Side-chain recognition between a minibinder and a peptidase C39-like domain

The target is a peptidase C39-like domain-containing protein from Clostridia.

Target sequence: MIERFNYRSNRDIDLGSEPINGQGTGSVSVCRYGLFPMSYNGCEIIAVYNLRLLLGTPRPLCDIAREIYPYGCLVFGVFGTHPYALKRYFNSNGLPVHMIKDYYMFRKVFAGKRYGILSFWNDTTVFKGLHTVCVENTPEGLKVYNRSNKKTEPVIYNSIDDYMDFGRFICGYYVD

Starting binder sequence: MDVEERIEFVERNLDSLVHLDDDSLDMILQILKRLKKKKPNNPKIQKLAKKIEEVVDKILEKRKKQ

Backbone model:
Amino acid sequence: MIERFNYRSNRDIDLGSEPINGQGTGSVSVCRYGLFPMSYNGCEIIAVYNLRLLLGTPRPLCDIAREIYPYGCLVFGVFGTHPYALKRYFNSNGLPVHMIKDYYMFRKVFAGKRYGILSFWNDTTVFKGLHTVCVENTPEGLKVYNRSNKKTEPVIYNSIDDYMDFGRFICGYYVD
Amino acid sequence: MDVEERIEFVERNLDSLVHLDDDSLDMILQILKRLKKKKPNNPKIQKLAKKIEEVVDKILEKRKKQ
């Protein structure tokens, strides 16, 4: 019921054709997931949206949200989306995207890949404590999409260790 | 809207947690543990976190008995 109502509202919002950065800004900020706007809880849904855009297999944000909600949404969206739920999403959509829970193994495997997703604890700046971002290995470094609520551009870090560490890491996704 | 206010709103609808799998319920418990640590002097958050934990624990315990 909630996701059906949100779907109708979300599908009318034009998000353009570029990856989303700054979930607290622009059109995405008023999209809904559970009982809340995506400015608060949308990072996992946005990460999937951004990844699919970069892969050339785009999917509307509203469709992604509706599909993940039944199995991934935590407490009506108060706590966003379970990071492991994205594994189910990618498998059910036939995408070659795989999850690793160990930071050092993920780092080793992801070094040879271009696109991924990082999910991690961010206790100092986020009430729910979870954040999830789409990432890209580029010649300039690790490009992080939707790095924060307000940054409207991706942020580039010299390496994954400049952005992530063992203590915060929950899981990572890489694309074969 | 303040996230604490939104947590209060969902309090009356916690019955829906019965539809979540064990991994999701465990993730909620981890989030609540961290939230209580971040806001140790907020009695409203502490009370609501305990209420959600009680619901989750009951669901998990009931599943063990099946």

Every structure and binding outcome described here is a computational prediction, not a measurement.

The starting binder serves as the template for Val3Glu/Ile31Ala/Arg34Tyr, which is predicted to bind much more weakly. Glu3 gives up the valine's contact with target Phe127, and Ala31 keeps target Phe79 and Trp121 but no longer reaches Leu130. Tyr34 still lies against Trp121 but cannot replace the arginine's salt bridge to target Asp123. New hydrogen bonds from binder Gln30 apparently do not make up for these losses, whose individual costs are unknown.

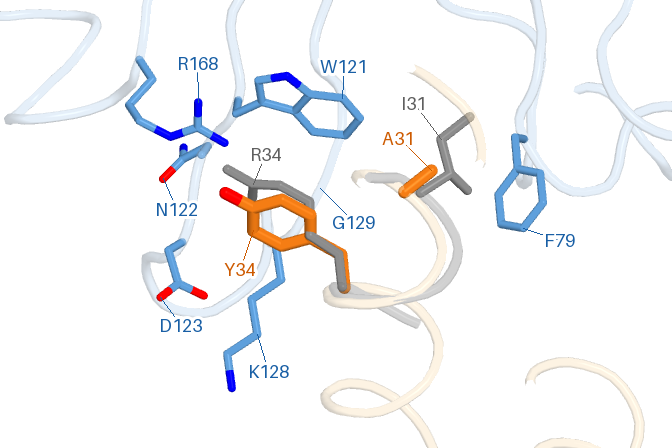
Arg34Tyr and Ile31Ala near target Phe79, Trp121 and Asp123, with the old binder overlaid on the new pose, old side chains in gray, new ones in orange and target residues in blue. Dashes in these pictures mark polar contacts in a single prediction; the text follows the consensus of the predictions, so the two can differ.

With Val10Phe/Leu35Arg/Ile45Leu, the modelled interface deteriorates sharply, and the binder cannot be placed reliably. In the template, Val10 sits against target Val75, Phe76 and Val78, while binder Leu35 and Ile45 both touch target Phe127. A bulky ring could crowd the first patch and a charge could disrupt the second, but the changes are not tested separately.

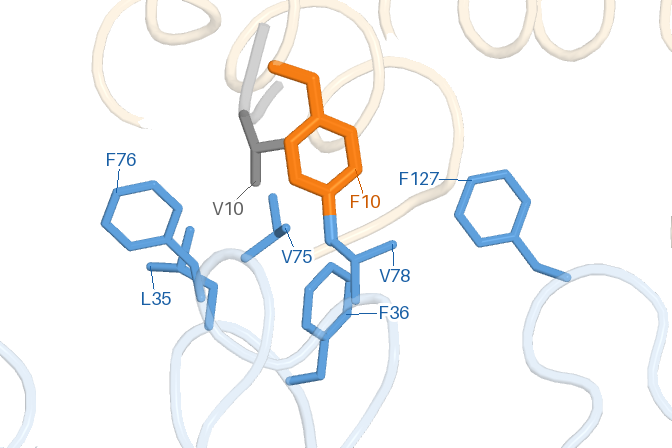
Val10Phe beside target Val75, Phe76 and Val78.

The Glu4Asp/Leu20Ile/Arg34Gln design is far less likely to bind, by the model, and has no dependable bound structure. Binder Glu4 makes no lasting contact in the template, and Leu20, in a loop, only grazes target Cys73. The most evident cost is at position 34, where neutral glutamine cannot form the salt bridge with target Asp123, although the other changes may contribute.

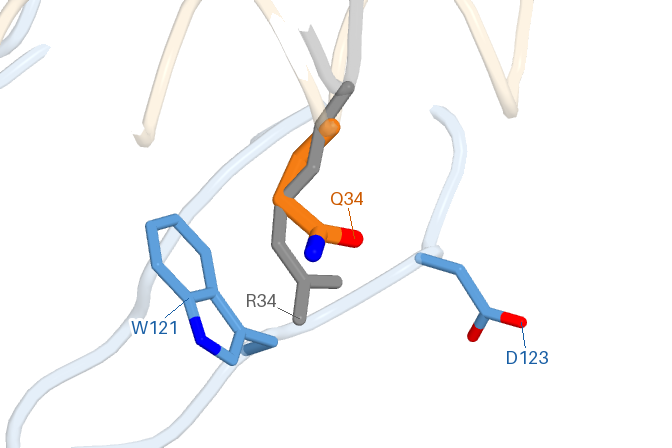
Arg34Gln with target Trp121 and Asp123.

Phe9Tyr/Ser24Gln/Gln30Phe is predicted to weaken binding. Tyr9 adds target Phe76 to its contact with target Leu35, and Phe30 stays on target Trp121. Gln24 reaches further than serine, hydrogen bonding to the backbone of target Tyr71 and resting on Leu74 and His82. Binder Ile31 loses target Leu130, but the contacts are mostly gains and do not explain the result.

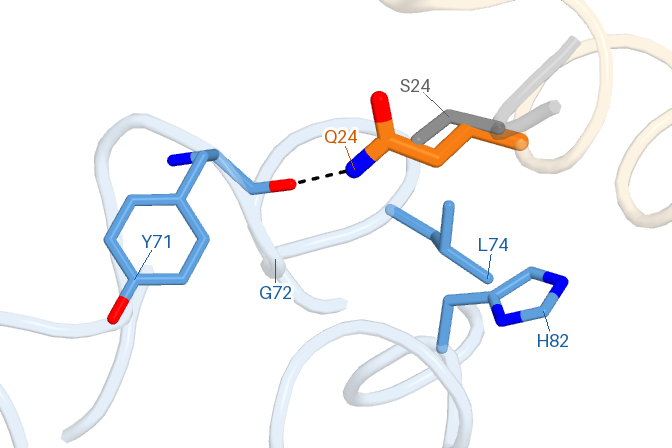
Ser24Gln among target Tyr71, Leu74 and His82.

The single change Ile28Trp greatly reduces predicted binding and leaves the binder's position uncertain. Ile28, on the second helix, fits against target Leu74, Val75 and Phe79. Tryptophan is also hydrophobic, so the likely difficulty is shape, with a broad, rigid indole occupying a space suited to a compact side chain.

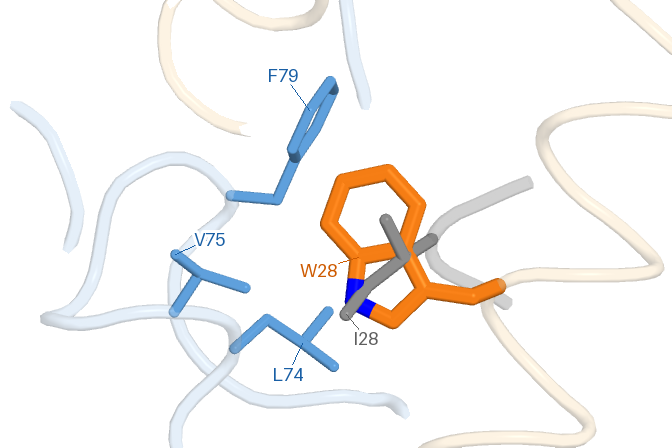
Ile28Trp beside target Leu74, Val75 and Phe79.

On the first helix, Phe9Trp is predicted to bind more weakly. Where phenylalanine touches target Leu35, the indole also reaches Phe36, Phe76 and Val78. However, binder Ile28 loses target Leu74 and Phe79, and binder Leu35 loses target Phe127. The larger ring seems to gain local contact at the expense of the second helix's fit.

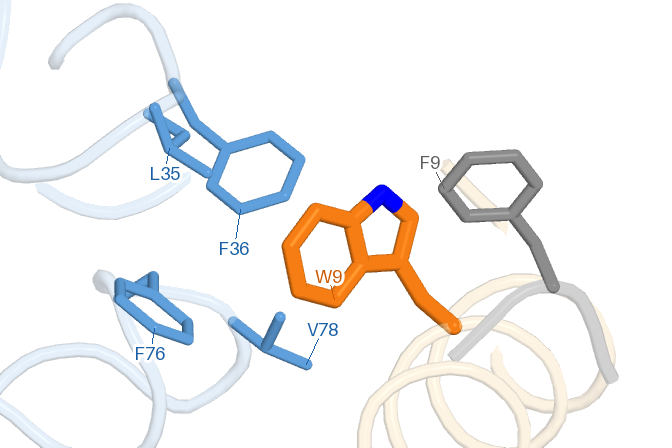
Phe9Trp with target Leu35, Phe36, Phe76 and Val78, the old binder overlaid on the new pose.

For Ser24Thr/Gln30Gly/Leu32Ile, predicted binding is much reduced, and no reliable complex emerges. Binder Ser24 is only marginally in contact in the template, while Gln30 lies on target Trp121 and Leu32 on target Phe79. Glycine removes a contacting side chain, and all three replacements favor a helix less than the originals, so the second helix itself may suffer.

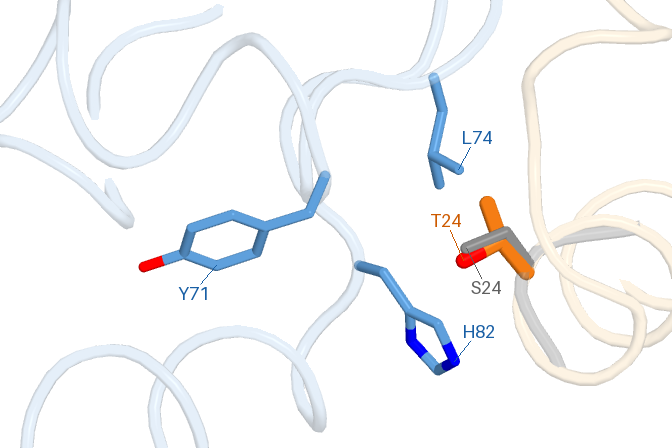
Ser24Thr near target Tyr71, Leu74 and His82, with the variant overlaid on the template's pose.

Asn13Tyr/Ile28Arg/Ile31Thr makes the binder far less likely to bind, by the model, which finds no convincing placement. Binder Asn13 normally rests on target Phe76, and the two isoleucines cover a greasy surface that includes target Leu74, Phe79 and Trp121. Bringing a charge and a hydroxyl there plausibly costs hydration without supplying polar partners in return.

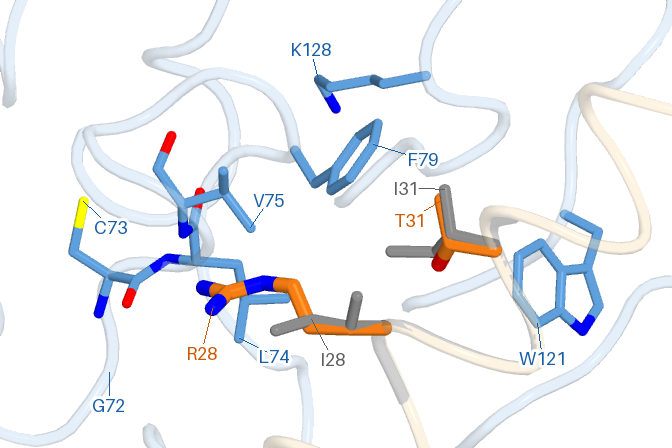
Ile31Thr and Ile28Arg near target Leu74, Val75, Phe79 and Trp121, with the variant overlaid on the template's pose.

With Ile31Asn alone, the modelled interface deteriorates severely. The binder adopts a different pose, in which Asn31 meets target Leu35 and Phe76 instead of the isoleucine's partners, Phe79, Trp121 and Leu130. Since a polar amide here is enough to change the arrangement, position 31 appears to be a hydrophobic anchor.

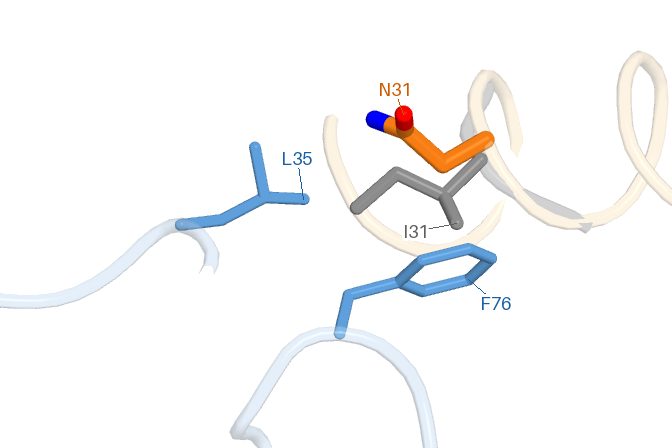
Ile31Asn with target Leu35 and Phe76, the old binder overlaid on the new pose.

The Arg6Leu/Asp23Glu/Met27Phe design is predicted to bind more tightly. Binder Arg6 only skims target Phe36 and Tyr40, whereas leucine settles against both and against Phe127. Glu23 preserves a backbone hydrogen bond with target His82 and adds contact with Tyr84. Phe27 keeps the methionine's partners, target His82, Pro83 and Trp121, and extends to Leu74, Leu130 and Ile170, while binder Ile28 and Ile31 give up some of their contacts. Fuller coverage of nonpolar surface is a likely explanation, though no single change can be credited. This design becomes the template.

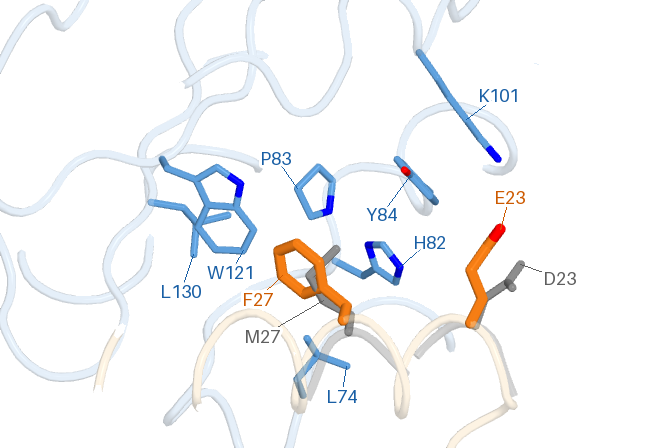
Met27Phe and Asp23Glu among target Leu74, His82, Pro83, Tyr84, Trp121 and Leu130.

Adding Ser24Asn is predicted to strengthen binding. Serine scarcely reaches target Leu74 and His82, but asparagine lies against both and hydrogen bonds to the backbone of target Tyr71. A slightly longer polar side chain seems to suit this spot. Glutamine made similar contacts in a design predicted to bind more weakly, but it came with other changes on the earlier template. Asn24 is carried forward into the template.

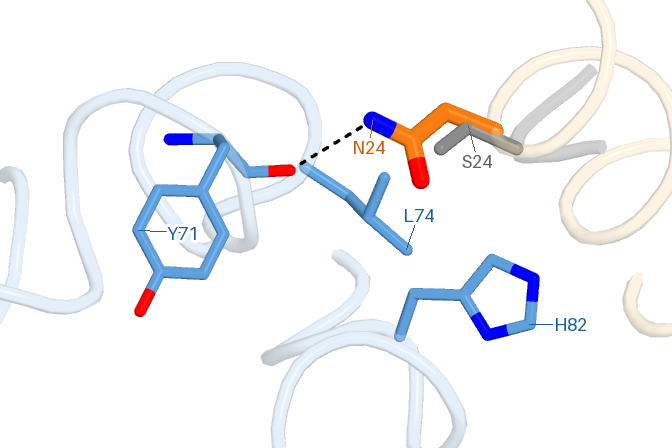
Ser24Asn with target Tyr71, Leu74 and His82.

Predicted binding falls steeply with Leu6Ile/Asn13Phe/Leu35Lys. Ile6 keeps target Phe36 but loses Tyr40 and Phe127, and Phe13 simply takes over the contact with target Phe76. Lys35 stays on Phe127 and hydrogen bonds to the backbone of target Thr125 and Val126. Although the binder's third helix gains contacts, Phe9 and Val10 lose some, suggesting that a looser first helix outweighs the additions.

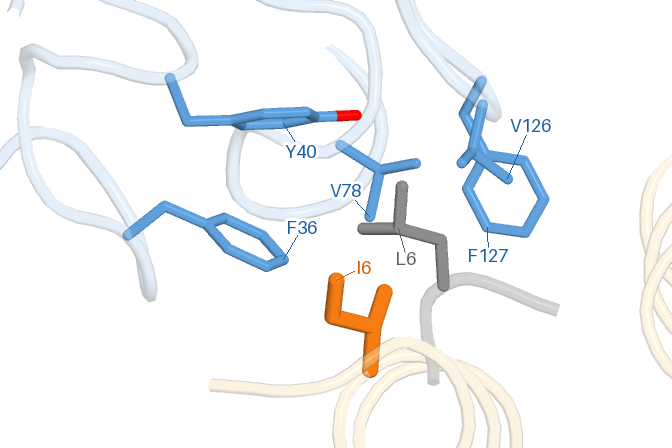
Leu6Ile near target Phe36, Tyr40 and Phe127.

Glu23Arg/Phe27Val/Gln30Leu is predicted to bind far more weakly, with no trustworthy pose. Valine is probably too small to span the surface that binder Phe27 covers, from target Leu74 to Trp121 and Ile170. The design also reverses the charge beside target His82 and Tyr84 and replaces the glutamine on Trp121, so the cause may be shared.

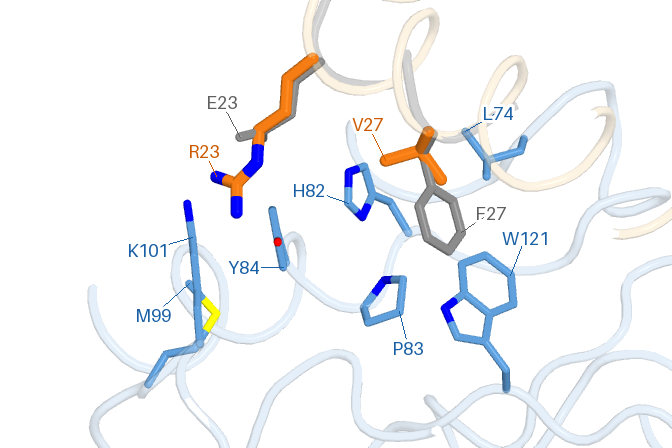
Phe27Val and Glu23Arg near target His82, Pro83, Tyr84 and Trp121, with the variant overlaid on the template's pose.

With Arg63Asn, predicted binding is essentially unchanged, and the template is retained. Neither side chain, near the end of the binder's third helix, holds a contact with the target. Binder Asn24 loses its hydrogen bond to target Tyr71 in this model, a caution against resting too much on that one bond.

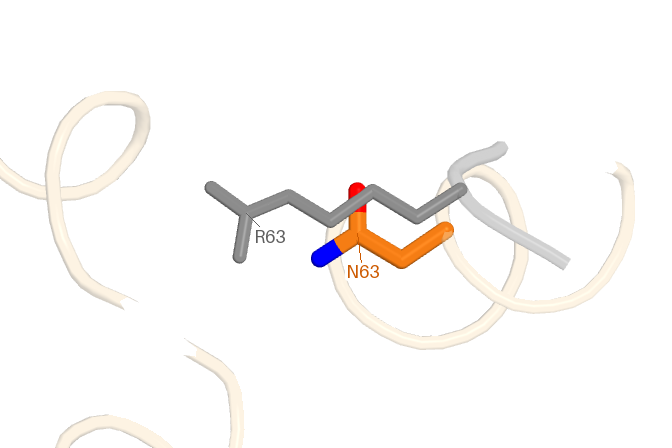
Arg63Asn, with no target residue close enough to be drawn.

The modelled interface deteriorates with Phe9Leu. Leucine keeps target Leu35, Phe36 and Val78 but misses Phe76, which phenylalanine reaches in this template. Binder Leu6 also loses target Tyr40 and Val10 loses target Phe79, although binder Lys38 gains a salt bridge to target Asp123. Taken with the tryptophan result, this suggests that a phenyl ring is about the size the site accommodates best.

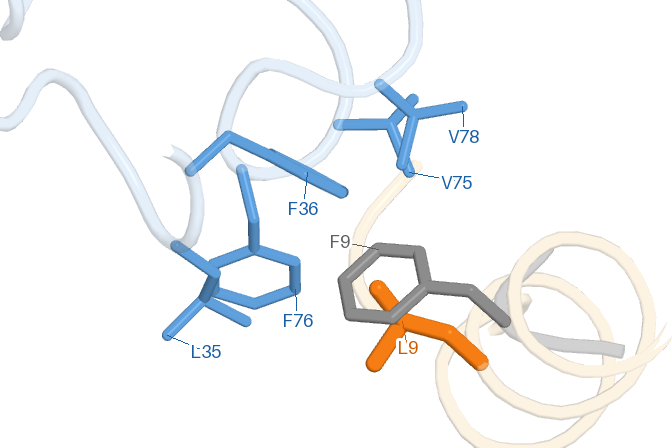
Phe9Leu among target Leu35, Phe36, Phe76 and Val78.

Ile52Met leaves predicted binding about the same and is not adopted. From the binder's third helix, the longer methionine reaches target Phe79, which isoleucine only brushes. Binder Ile28 loses its own contact with that ring, so one hydrophobic contact may merely replace another.

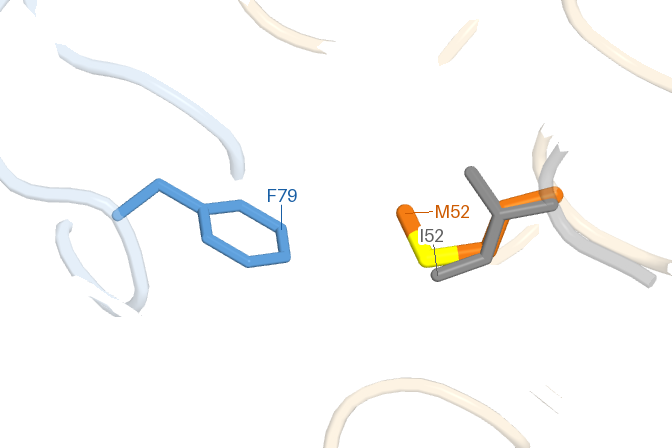
Ile52Met beside target Phe79.

The combination Glu23Asp/Ile31Thr/Arg34Gln is much less likely to bind, by the model, and its placement is unresolved. Aspartate shortens the binder side chain that touches target Tyr84, threonine brings a hydroxyl to target Phe79 and Trp121, and glutamine removes the charge paired with target Asp123. The starting binder tolerates Asp23, which makes the other two changes the likelier causes.

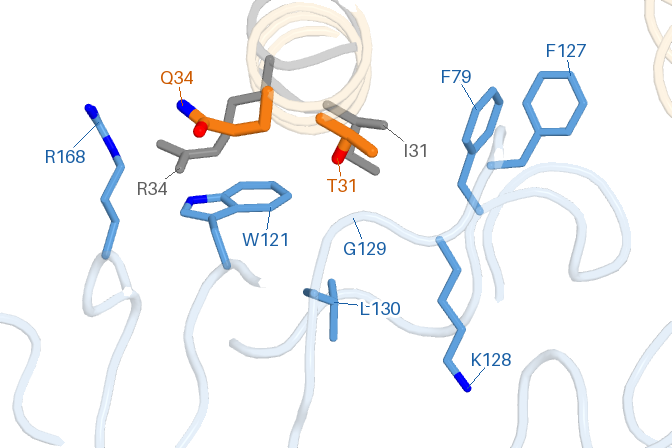
Ile31Thr and Arg34Gln near target Phe79, Trp121 and Lys128.

Leu6Thr/Phe9Met/Phe27Arg is predicted to weaken binding greatly, and the binder takes up a different pose. Thr6 and Met9 leave the patch around target Phe36 for Leu74, with Met9 also occupying the His82, Pro83 and Trp121 site formerly held by binder Phe27. Arg27 instead hydrogen bonds to the backbone of target Leu35, close to the like charge of target Arg32. Altering three hydrophobic contacts at once presumably leaves too little to hold the original orientation.

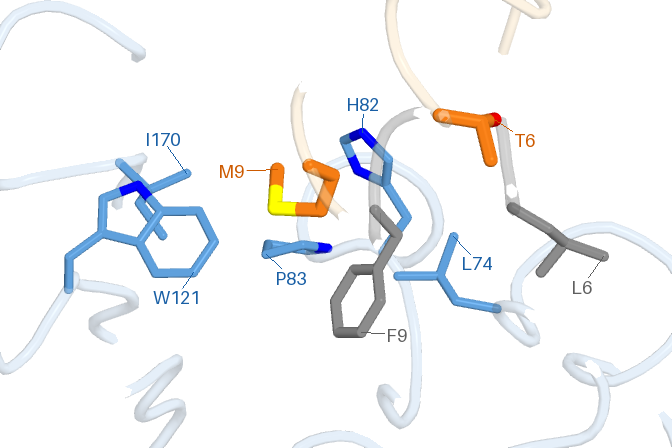
Phe9Met and Leu6Thr with target Leu74, His82, Pro83 and Trp121, the old binder overlaid on the new pose.

The best design overall is Arg6Leu/Asp23Glu/Ser24Asn/Met27Phe. It is predicted to bind much more tightly than the starting binder, and its interface is modelled with confidence.

Final binder sequence: MDVEELIEFVERNLDSLVHLDDENLDFILQILKRLKKKKPNNPKIQKLAKKIEEVVDKILEKRKKQ

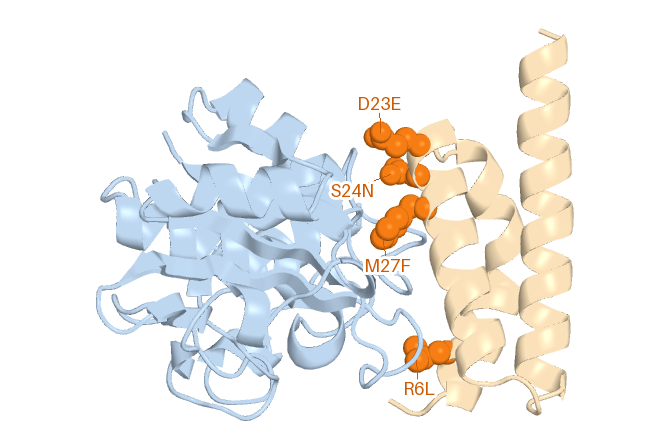
The whole final complex, with the target in pale blue, the binder in pale orange and side chains that differ from the start as orange spheres.

The predictions favor a binder that covers this target's hydrophobic loops with closely fitted side chains from two helices. On the first, Leu6, Phe9 and Val10 cover the region of target Phe36, Tyr40, Phe76, Val78 and Phe127, with phenylalanine preferred at position 9 over both tryptophan and leucine. On the second, Phe27 spans the surface around target His82 and Trp121, Ile28 meets Phe79, Ile31 bridges Phe79 and Trp121, and binder Leu35 rests on target Phe127. Positions 28 and 31 appear to need compact hydrophobic residues, while the evidence at 6, 10, 27 and 35 comes only from combined changes.

Around this core, the favored polar residues are binder Asn24 beside the backbone of target Tyr71, Glu23 at target His82 and Tyr84, and Arg34 paired with target Asp123, though only Asn24 is tested alone. The changes tried singly on the third helix make little difference. The predictions argue against tryptophan at binder positions 9 and 28, polar or charged groups in the hydrophobic core, and probably removal of the charge at 34. They also give little reward to a new contact that displaces an existing one.